A tryptophan sits in a loop of the target, a bacterial DinB-like domain-containing protein, with a glutamate and a lysine just before it. They share a site with several histidines and glutamines on nearby helices. Here we follow mutants of an 85-residue minibinder against that site, comparing each with the running best. All structures and outcomes come from computer prediction, with no laboratory measurement behind them.

Target sequence: MEPRAIIVELKRNRAVFKHLLEGIPLEIRKWKPNPEKWCLLEIVCHLLDEEVEDFRERVRHVLQTPDFPLKPFDQLAWPVERSYLSQDFDEILMKFLKERNASVIWLYSLNNPNWNSKVTHQGLGEVSAKSFLVNWLAHDYHHIRQINSLKYDYLRFKSGDDLTYAGNW

Starting binder: MRRRRFRSRPADREARRGLTPADAREIERRLRYFYAAGFLDDDDDRRAFFVLPRPDFYFDVEAYHERDDDGDDVLYAAVRLRRRR

Predicted starting complex, target first:
């Protein structure tokens, strides 16, 4: 899949996330199907942090400074360290959508980038800029699925109905 | 509230020899994160895969959940040790 086609999909997914999350009623924003799963608020916080500090930075790093080692970060700690459950949902969603737009503008601004540029990742071996770009899009799809799964679970919870008439989820 | 139980399962001889208690704790931490982030669904047979890197090797982890005999959902990690090429 060509890098420009991936960037087009990253751009389109901004609208997908906006429509999936904008205007969501207050009662679902912190609802959890069980205590160990993320709510929508945590998902949106995660999307913002991963946009800025993971995928966009990783692509930038491999394209611009491939000779330097990747900076480690511990995203597993961020939900607690950054108080995801205390954040304002609408504010974080607006920030994520703004950052995605900035990401797409930046990606389109690149002049003939070397997508085959690589860094050594301590656990994964050599990883290319294209691989980080592809995984950026894959990450979108994982969380789009997660958001829909959570909405489906909430519908089941609120209605008290068996939803299998619509098919198994 | 009680956390789901976690069980690491060394899936090869090298993992049985090389998997320390600290490695198991980090695998559990990552497994629970992936569960929270929606990569393991309660009603789905889907499995997730991730790596835990070490300086000279990595653990290759297959993550999933199953109900035990009491009906409790248990988080499992099948762990293999891999050498870098």
């Amino acid at each position: 899949m060509e890098p420009r086609a991936i960037i087009v999909e990253l751009k389109r997914n901004r609208a997908v996330f906006k429509h999936l999350l904008e205007g969501i009623p207050l009662e679902i924003r912190k609802w959890k199907p069980n205590p160990e799963k993320w709510c929508l608020l945590e998902i949106v916080c995660h999307l913002l942090d991963e946009e800025v500090e993971d995928f966009r930075e990783r692509v930038r790093h491999v394209l611009q400074t491939p000779d330097f080692p990747l900076k480690p970060f511990d995203q597993l700690a961020w939900p607690v360290e950054r108080s995801y459950l205390s954040q304002d949902f609408d504010e974080i969603l607006m920030k994520f959508l703004k950052e995605r737009n900035a990401s797409v503008i930046w990606l389109y601004s690149l002049n003939n980038p070397n997508w085959n540029s690589k860094v050594t990742h301590q656990g994964l071996g050599e990883v290319s800029a294209k691989s980080f770009l592809v995984n950026w899009l894959a990450h979108d799809y994982h969380h789009i699925r997660q958001i829909n799964s959570l909405k489906y679970d909430y519908l089941r919870f609120k209605s008290g109905d068996d939803l299998t008439y619509a098919g198994n989820w | 509230m009680r956390r789901r139980r976690f069980r690491s399962r060394p899936a090869d001889r090298e993992a049985r020899r090389g998997l320390t208690p600290a490695d198991a704790r980090e695998i559990e931490r990552r497994l629970r994160y992936f569960y929270a982030a929606g990569f393991l669904d309660d009603d789905d047979d889907r499995r997730a895969f991730f790596v835990l890197p070490r300086p000279d090797f990595y653990f290759d982890v297959e993550a999933y959940h199953e109900r035990d005999d009491d009906g409790d959902d248990v988080l499992y990690a099948a762990v293999r040790l891999r050498r870098r090429r």

Residues belong to the binder unless marked as the target's.

## Mutant 1: A36→I + L40→E

A36, in helix 2, rests against target W38, and their backbones share a hydrogen bond. Loop residue L40 grazes target K37. What happens with isoleucine and glutamate in their places?

Result: The mutant ranks far lower, and the starting design stays. The model cannot place it confidently. Isoleucine may crowd the close backbone pairing, though the glutamate could also contribute.

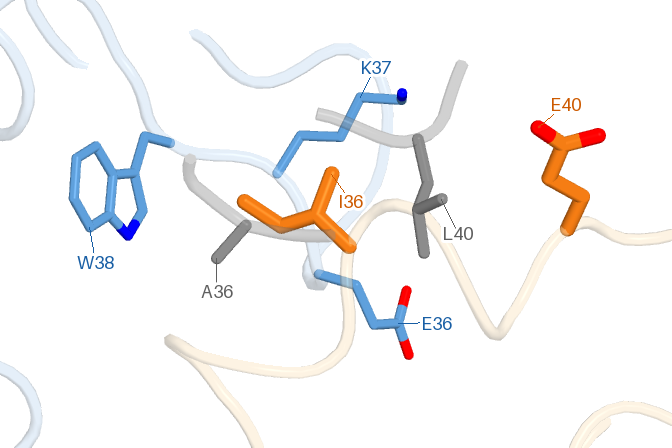
A36→I + L40→E near target E36, K37 and W38, with old side chains in gray, new ones in orange and target residues in blue. These views use one predicted model apiece and draw its polar contacts as dashes; the text follows the consensus of the predictions, so the two can differ.

## Mutant 2: Y33→M + A36→E

Y33, also in helix 2, nestles against target W38, Q75 and L76 and hydrogen-bonds to target H46. How does methionine fare here, together with glutamate at A36, beside target W38?

Result: Predicted binding is sharply reduced, and no reliable complex emerges. Losing the ring and pushing a charge against the tryptophan are both plausible causes.

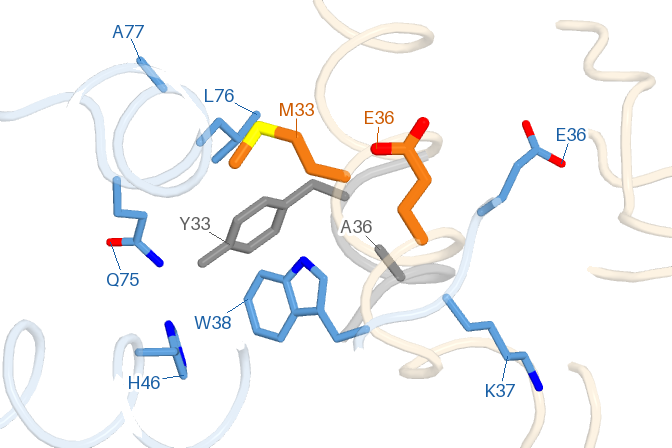
Y33→M + A36→E laid onto the earlier design's pose, near target W38, H46, Q75 and L76.

## Mutant 3: F39→Y

F39, in the loop after helix 2, leans on target H142. What does adding a hydroxyl to its ring do?

Result: This mutant ranks higher and becomes the running best. Y39 keeps the histidine contact. Elsewhere, F6 now meets target E36, while R4 loses a backbone hydrogen bond to it. A more polar ring may suit this histidine-rich patch, although no new hydrogen bond from Y39 appears.

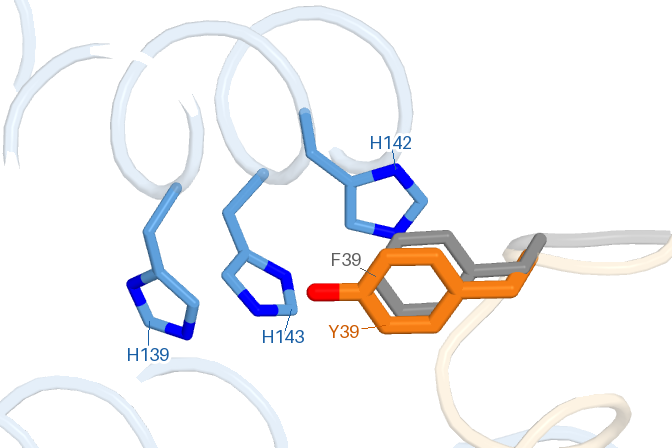
F39→Y beside target H139, H142 and H143.

## Mutant 4: R3→N + R32→W

R3, in the opening loop, and R32, in helix 2, both form salt bridges with target E36. How do two uncharged replacements compare?

Result: Predicted binding is reduced. W32 lies against target E36, but N3 has no lasting partner. F6 also loses touch with target E36, and P53 with target G123. The missing charge pairs are the likely cost.

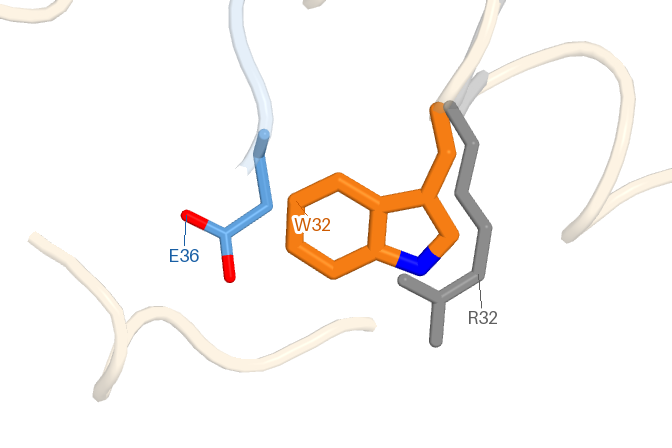
R32→W next to target E36.

## Mutant 5: A36→Y + Y39→T

In the running best, A36 pairs with target W38 and also makes a backbone hydrogen bond to target Q146, while Y39 touches target H142. What if position 36 gains a ring and position 39 gives one up?

Result: By the model, this mutant is much less likely to bind, and its placement is uncertain. Extra bulk at 36, lost packing at 39, or both could be responsible.

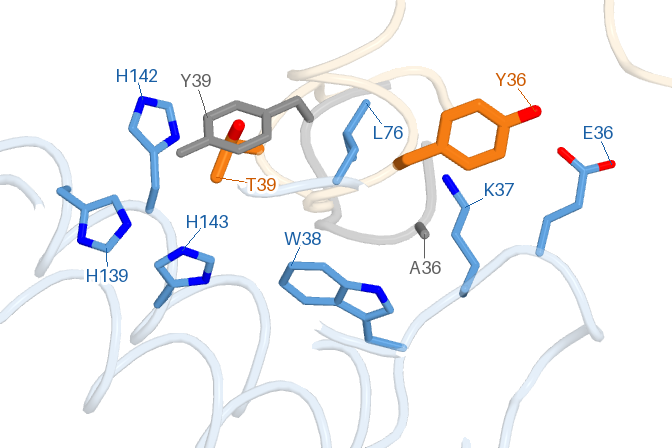
A36→Y + Y39→T among target residues including W38, L76 and H142.

## Mutant 6: A37→I + L40→A

A37, in helix 2, touches target W38, and its backbone hydrogen-bonds to target H142 and Q146. L40 has no consistent target contact. What comes of enlarging the first and trimming the second?

Result: The pair ranks far lower. I37 still reaches target W38 and Q146, but its bond to target H142 disappears. So do the links from A36 to target Q146 and from R3 to target E36. Isoleucine may shift the helix, or L40 may be needed to support the binder's fold.

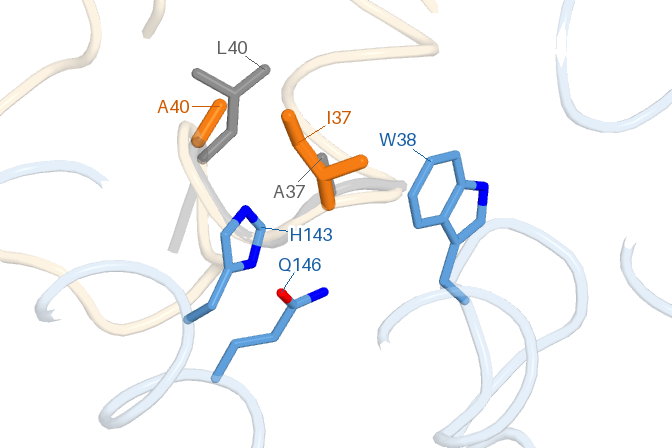
A37→I + L40→A with target W38, H143 and Q146.

## Mutant 7: Y33→F + Y39→F

Besides packing on target W38, Q75 and L76, Y33 now hydrogen-bonds to that glutamine. Y39 lies against target H142. Do their hydroxyls matter?

Result: The mutant ranks lower. Both rings keep their packing partners, but the hydrogen bond to target Q75 is gone. Since Y39→F undoes an earlier gain, the drop cannot be pinned on that bond.

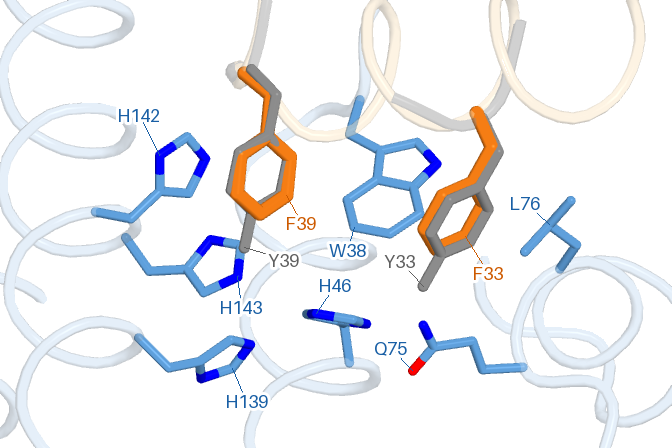
Y33→F + Y39→F with target residues including W38, H46, Q75 and H142.

## Mutant 8: R2→M + Y33→R

R2, in the opening loop, only skims target N34 and P35, whereas Y33 sits among target W38, Q75 and L76. How does the model treat methionine at 2 and arginine at 33?

Result: Predicted binding is greatly reduced, with no dependable pose. Y33→R is the likelier cause, as it puts a flexible, charged chain where a ring meets largely nonpolar neighbors.

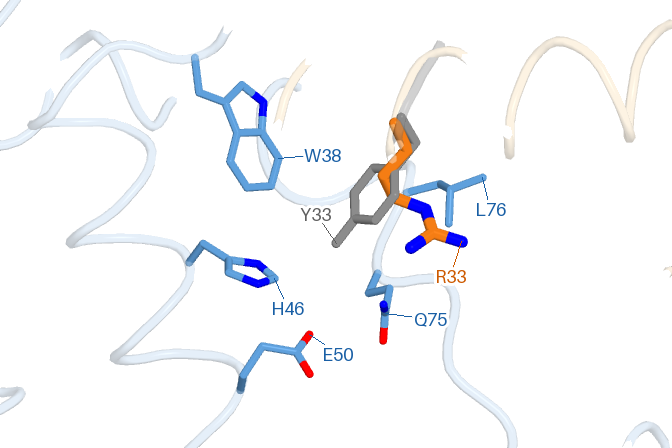
Y33→R laid onto the earlier design's pose, near target W38, H46, E50, Q75 and L76.

## Mutant 9: F34→D

F34 follows Y33 in helix 2 but has no regular contact with the target. What does aspartate do there?

Result: Predicted binding is essentially unchanged, so F34 stays. D34 finds no target partner either. Hydrogen bonds appear from Y33 to target H46 and from Y39 to target H139 and H143, a reminder that extra modelled bonds need not lift the ranking.

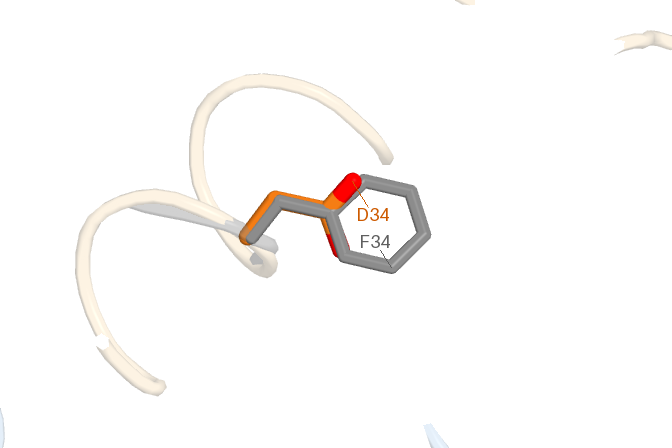
F34→D, with no target residue near enough to draw.

## Mutant 10: Y33→M

Y33 offers a ring to target W38, Q75 and L76, plus a hydrogen bond to target Q75. What happens when methionine is the only substitution?

Result: It ranks far below the running best. M33 reaches the same neighbors but drops the hydrogen bond. Because the mutant carrying F33 also lacks that bond and suffers less, the flat aromatic ring probably matters in itself.

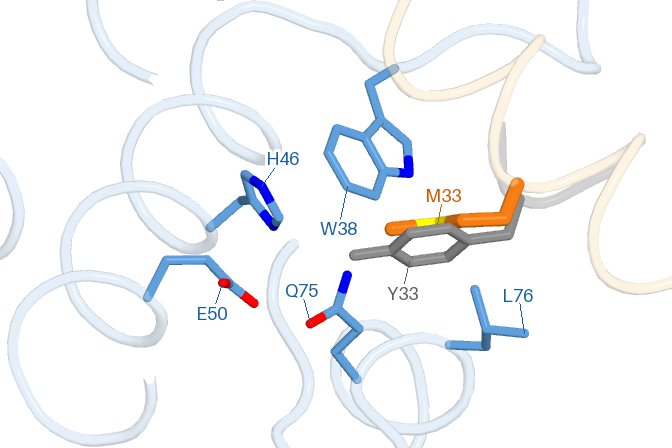
Y33→M amid target W38, H46, E50, Q75 and L76.

## Mutant 11: A36→E + R84→A

A36 makes backbone hydrogen bonds to target W38 and Q146, while R84, in the binder's tail, brushes target G123. What follows from glutamate at 36 and alanine at 84?

Result: The model finds binding much less likely and settles on no clear arrangement. With R84 so marginal, suspicion falls on the larger, charged side chain at 36.

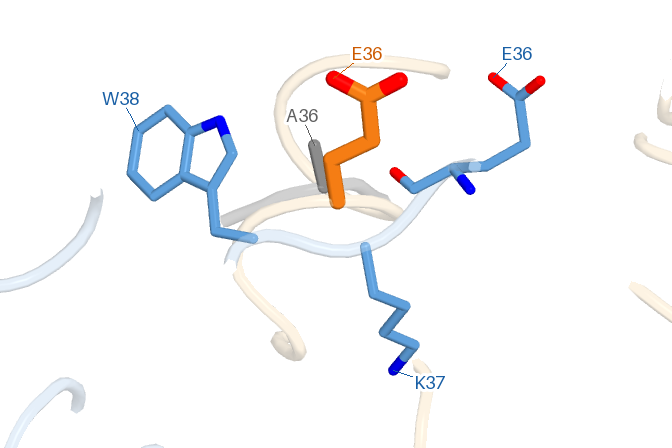
A36→E laid onto the earlier design's pose, beside target E36, K37 and W38.

## Mutant 12: F6→L + Y39→N

F6, in strand 1, touches target E36, and Y39 touches target H142. How does the binder do with both rings replaced?

Result: Predicted binding is heavily reduced. N39 still contacts target H142 and even hydrogen-bonds to it, but L6 disengages and R3 loses its salt bridge to target E36. The new bond apparently cannot offset the combined losses.

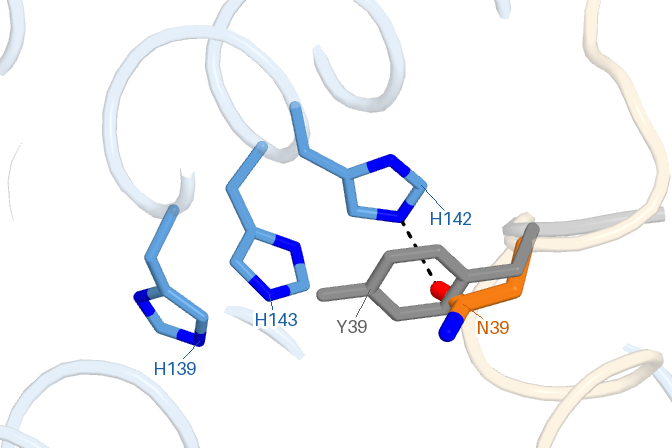
Y39→N beside target H139, H142 and H143.

## Mutant 13: R29→I + Y58→L

R29, in helix 2, forms a salt bridge with target D74 and lies along target L76. Y58, in strand 3, has no stable target contact. What do two aliphatic side chains bring?

Result: Predicted binding is improved, and both substitutions carry forward. I29 gives up the salt bridge and only grazes target L76, while L58 just reaches target Q122 and G123. R46 gains packing against target R145, and R3 loses its bridge to target E36. These contacts do not readily explain the gain.

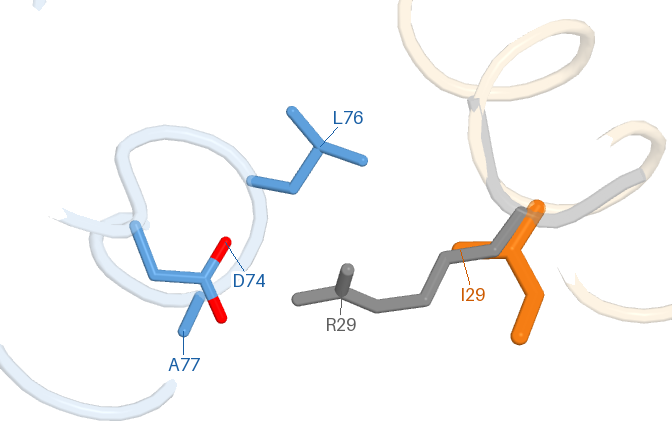
R29→I near target D74, L76 and A77.

## Mutant 14: A36→V + L58→Y

A36 remains tucked against target W38, and L58 lightly touches target Q122 and G123. What if 36 grows to valine while 58 returns to tyrosine?

Result: The mutant ranks far lower and cannot be positioned with confidence. Earlier designs dock with Y58, which points to valine. It branches close to the backbone, which may suit neither the helix nor the close approach to the target.

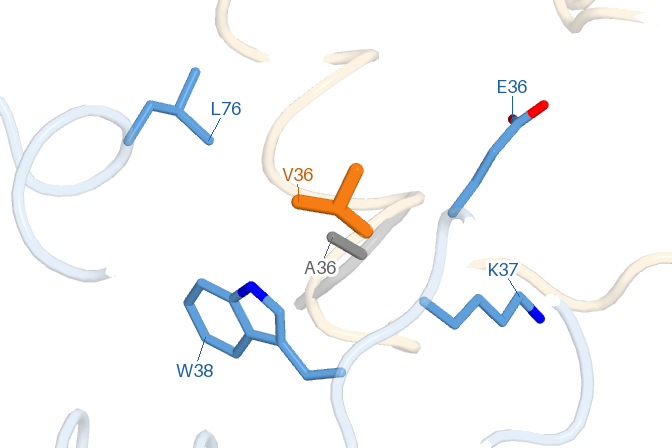
A36→V near target E36, K37, W38 and L76.

## Mutant 15: R30→L + F34→Q

In helix 2, R30 rests on target L76, while F34 has no steady target partner. How do leucine and glutamine compare?

Result: By the model, binding is less likely. L30 keeps the contact with target L76, and Q34 stays unengaged. A salt bridge from D41 to target K37 disappears, as does the packing of R46 against target R145, so the cost may be indirect.

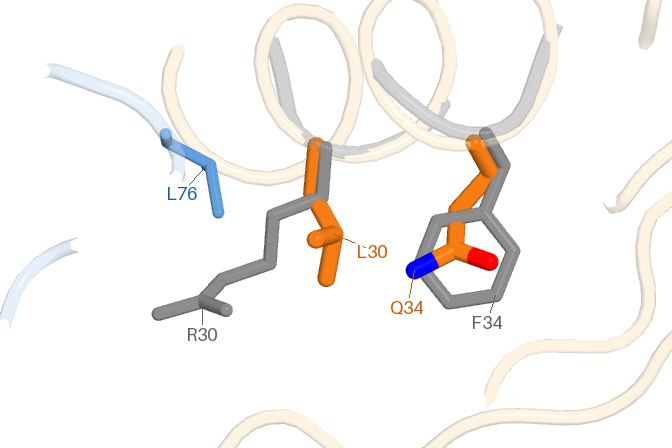
R30→L + F34→Q with target L76.

## Mutant 16: L31→V + D45→R

Neither L31, in helix 2, nor D45, in the following loop, holds a contact with the target. What is the effect of shortening one and reversing the other's charge?

Result: The pair ranks higher and becomes the running best. R45 hydrogen-bonds to the backbone of target W169. Y33 gains a hydrogen bond to target H46, R84 gains one to the backbone of target Q122, and D42 replaces D41 as the partner of target K37. Arginine's long reach is a plausible explanation, though L31→V is not tested separately.

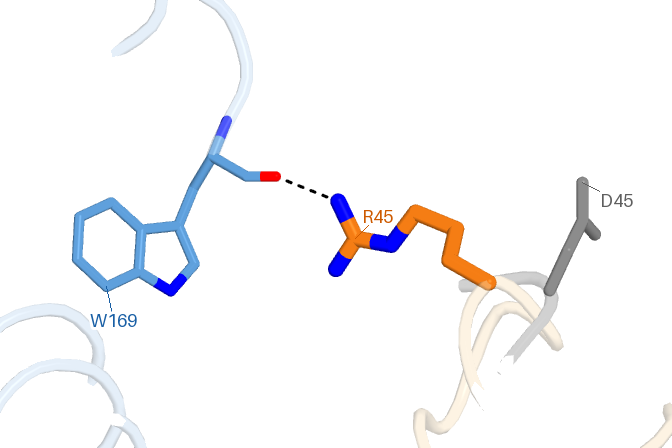
D45→R next to target W169.

## Mutant 17: R2→P + R4→A

In the opening loop, R2 now skims target E36, which R4 engages through packing, a salt bridge and a backbone hydrogen bond. What do proline and alanine do here?

Result: Predicted binding is reduced. P2 remains peripheral, A4 keeps only the backbone bond, and A36 loses its bond to target Q146. Removing the R4 side chain probably contributes, and proline may also restrict the loop.

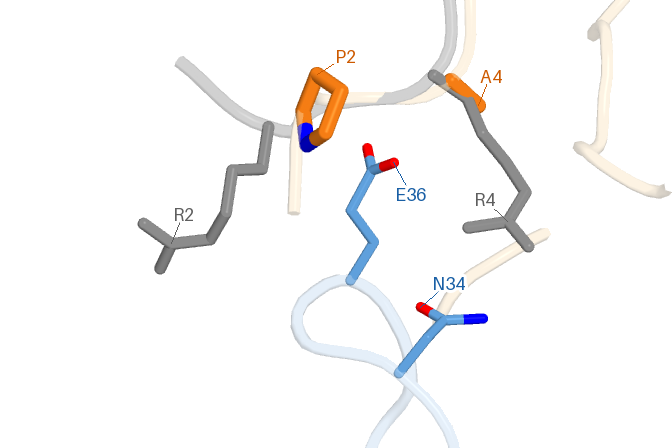
R2→P + R4→A near target N34 and E36.

## Mutant 18: A36→Q + Y39→G

A36 adjoins target W38 and Q146, and Y39 leans on target H142. How does the design respond to glutamine at 36 and glycine at 39?

Result: It ranks lower. Q36 preserves alanine's packing and backbone bonds, so a longer side chain can be accommodated here. G39 no longer holds target H142, which may account for the decline.

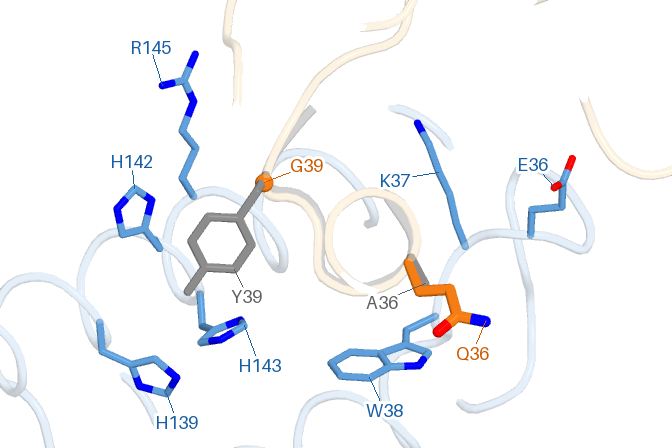
A36→Q + Y39→G among target residues including W38, H142 and R145.

## What this target wants

The best design overall is mutant 16, which carries R29→I + L31→V + F39→Y + D45→R + Y58→L. It ranks far higher than the start, and its interface is predicted with confidence.

Final binder: MRRRRFRSRPADREARRGLTPADAREIEIRVRYFYAAGYLDDDDRRRAFFVLPRPDFLFDVEAYHERDDDGDDVLYAAVRLRRRR

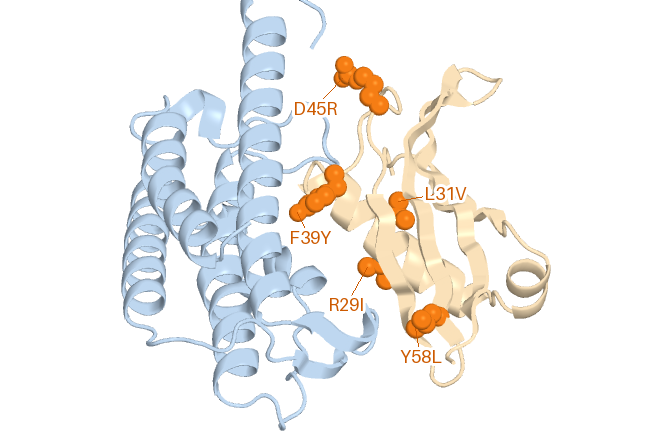
The whole final complex, with the target in pale blue, the binder in pale orange and side chains that differ from the start as orange spheres.

The predictions favor a helix laid closely against target W38. Position 33 wants an aromatic ring, and tyrosine there can also hydrogen-bond to target H46 and Q75. Alanine is the safest choice at 36 and 37, where the backbone makes the hydrogen bonds. Every mutant enlarging either ranks lower, though each carries a second substitution. At 39, beside target H142, tyrosine ranks above phenylalanine.

Around this core, the model favors keeping arginines at 4 and 32 to pair with target E36. The best design also sets R30 against target L76, D42 against target K37 and R45 against the backbone of target W169.

The predictions argue against nonaromatic residues at 33 or 39, branched, bulky or charged ones at 36, and stripping the positive charges that pair with target E36.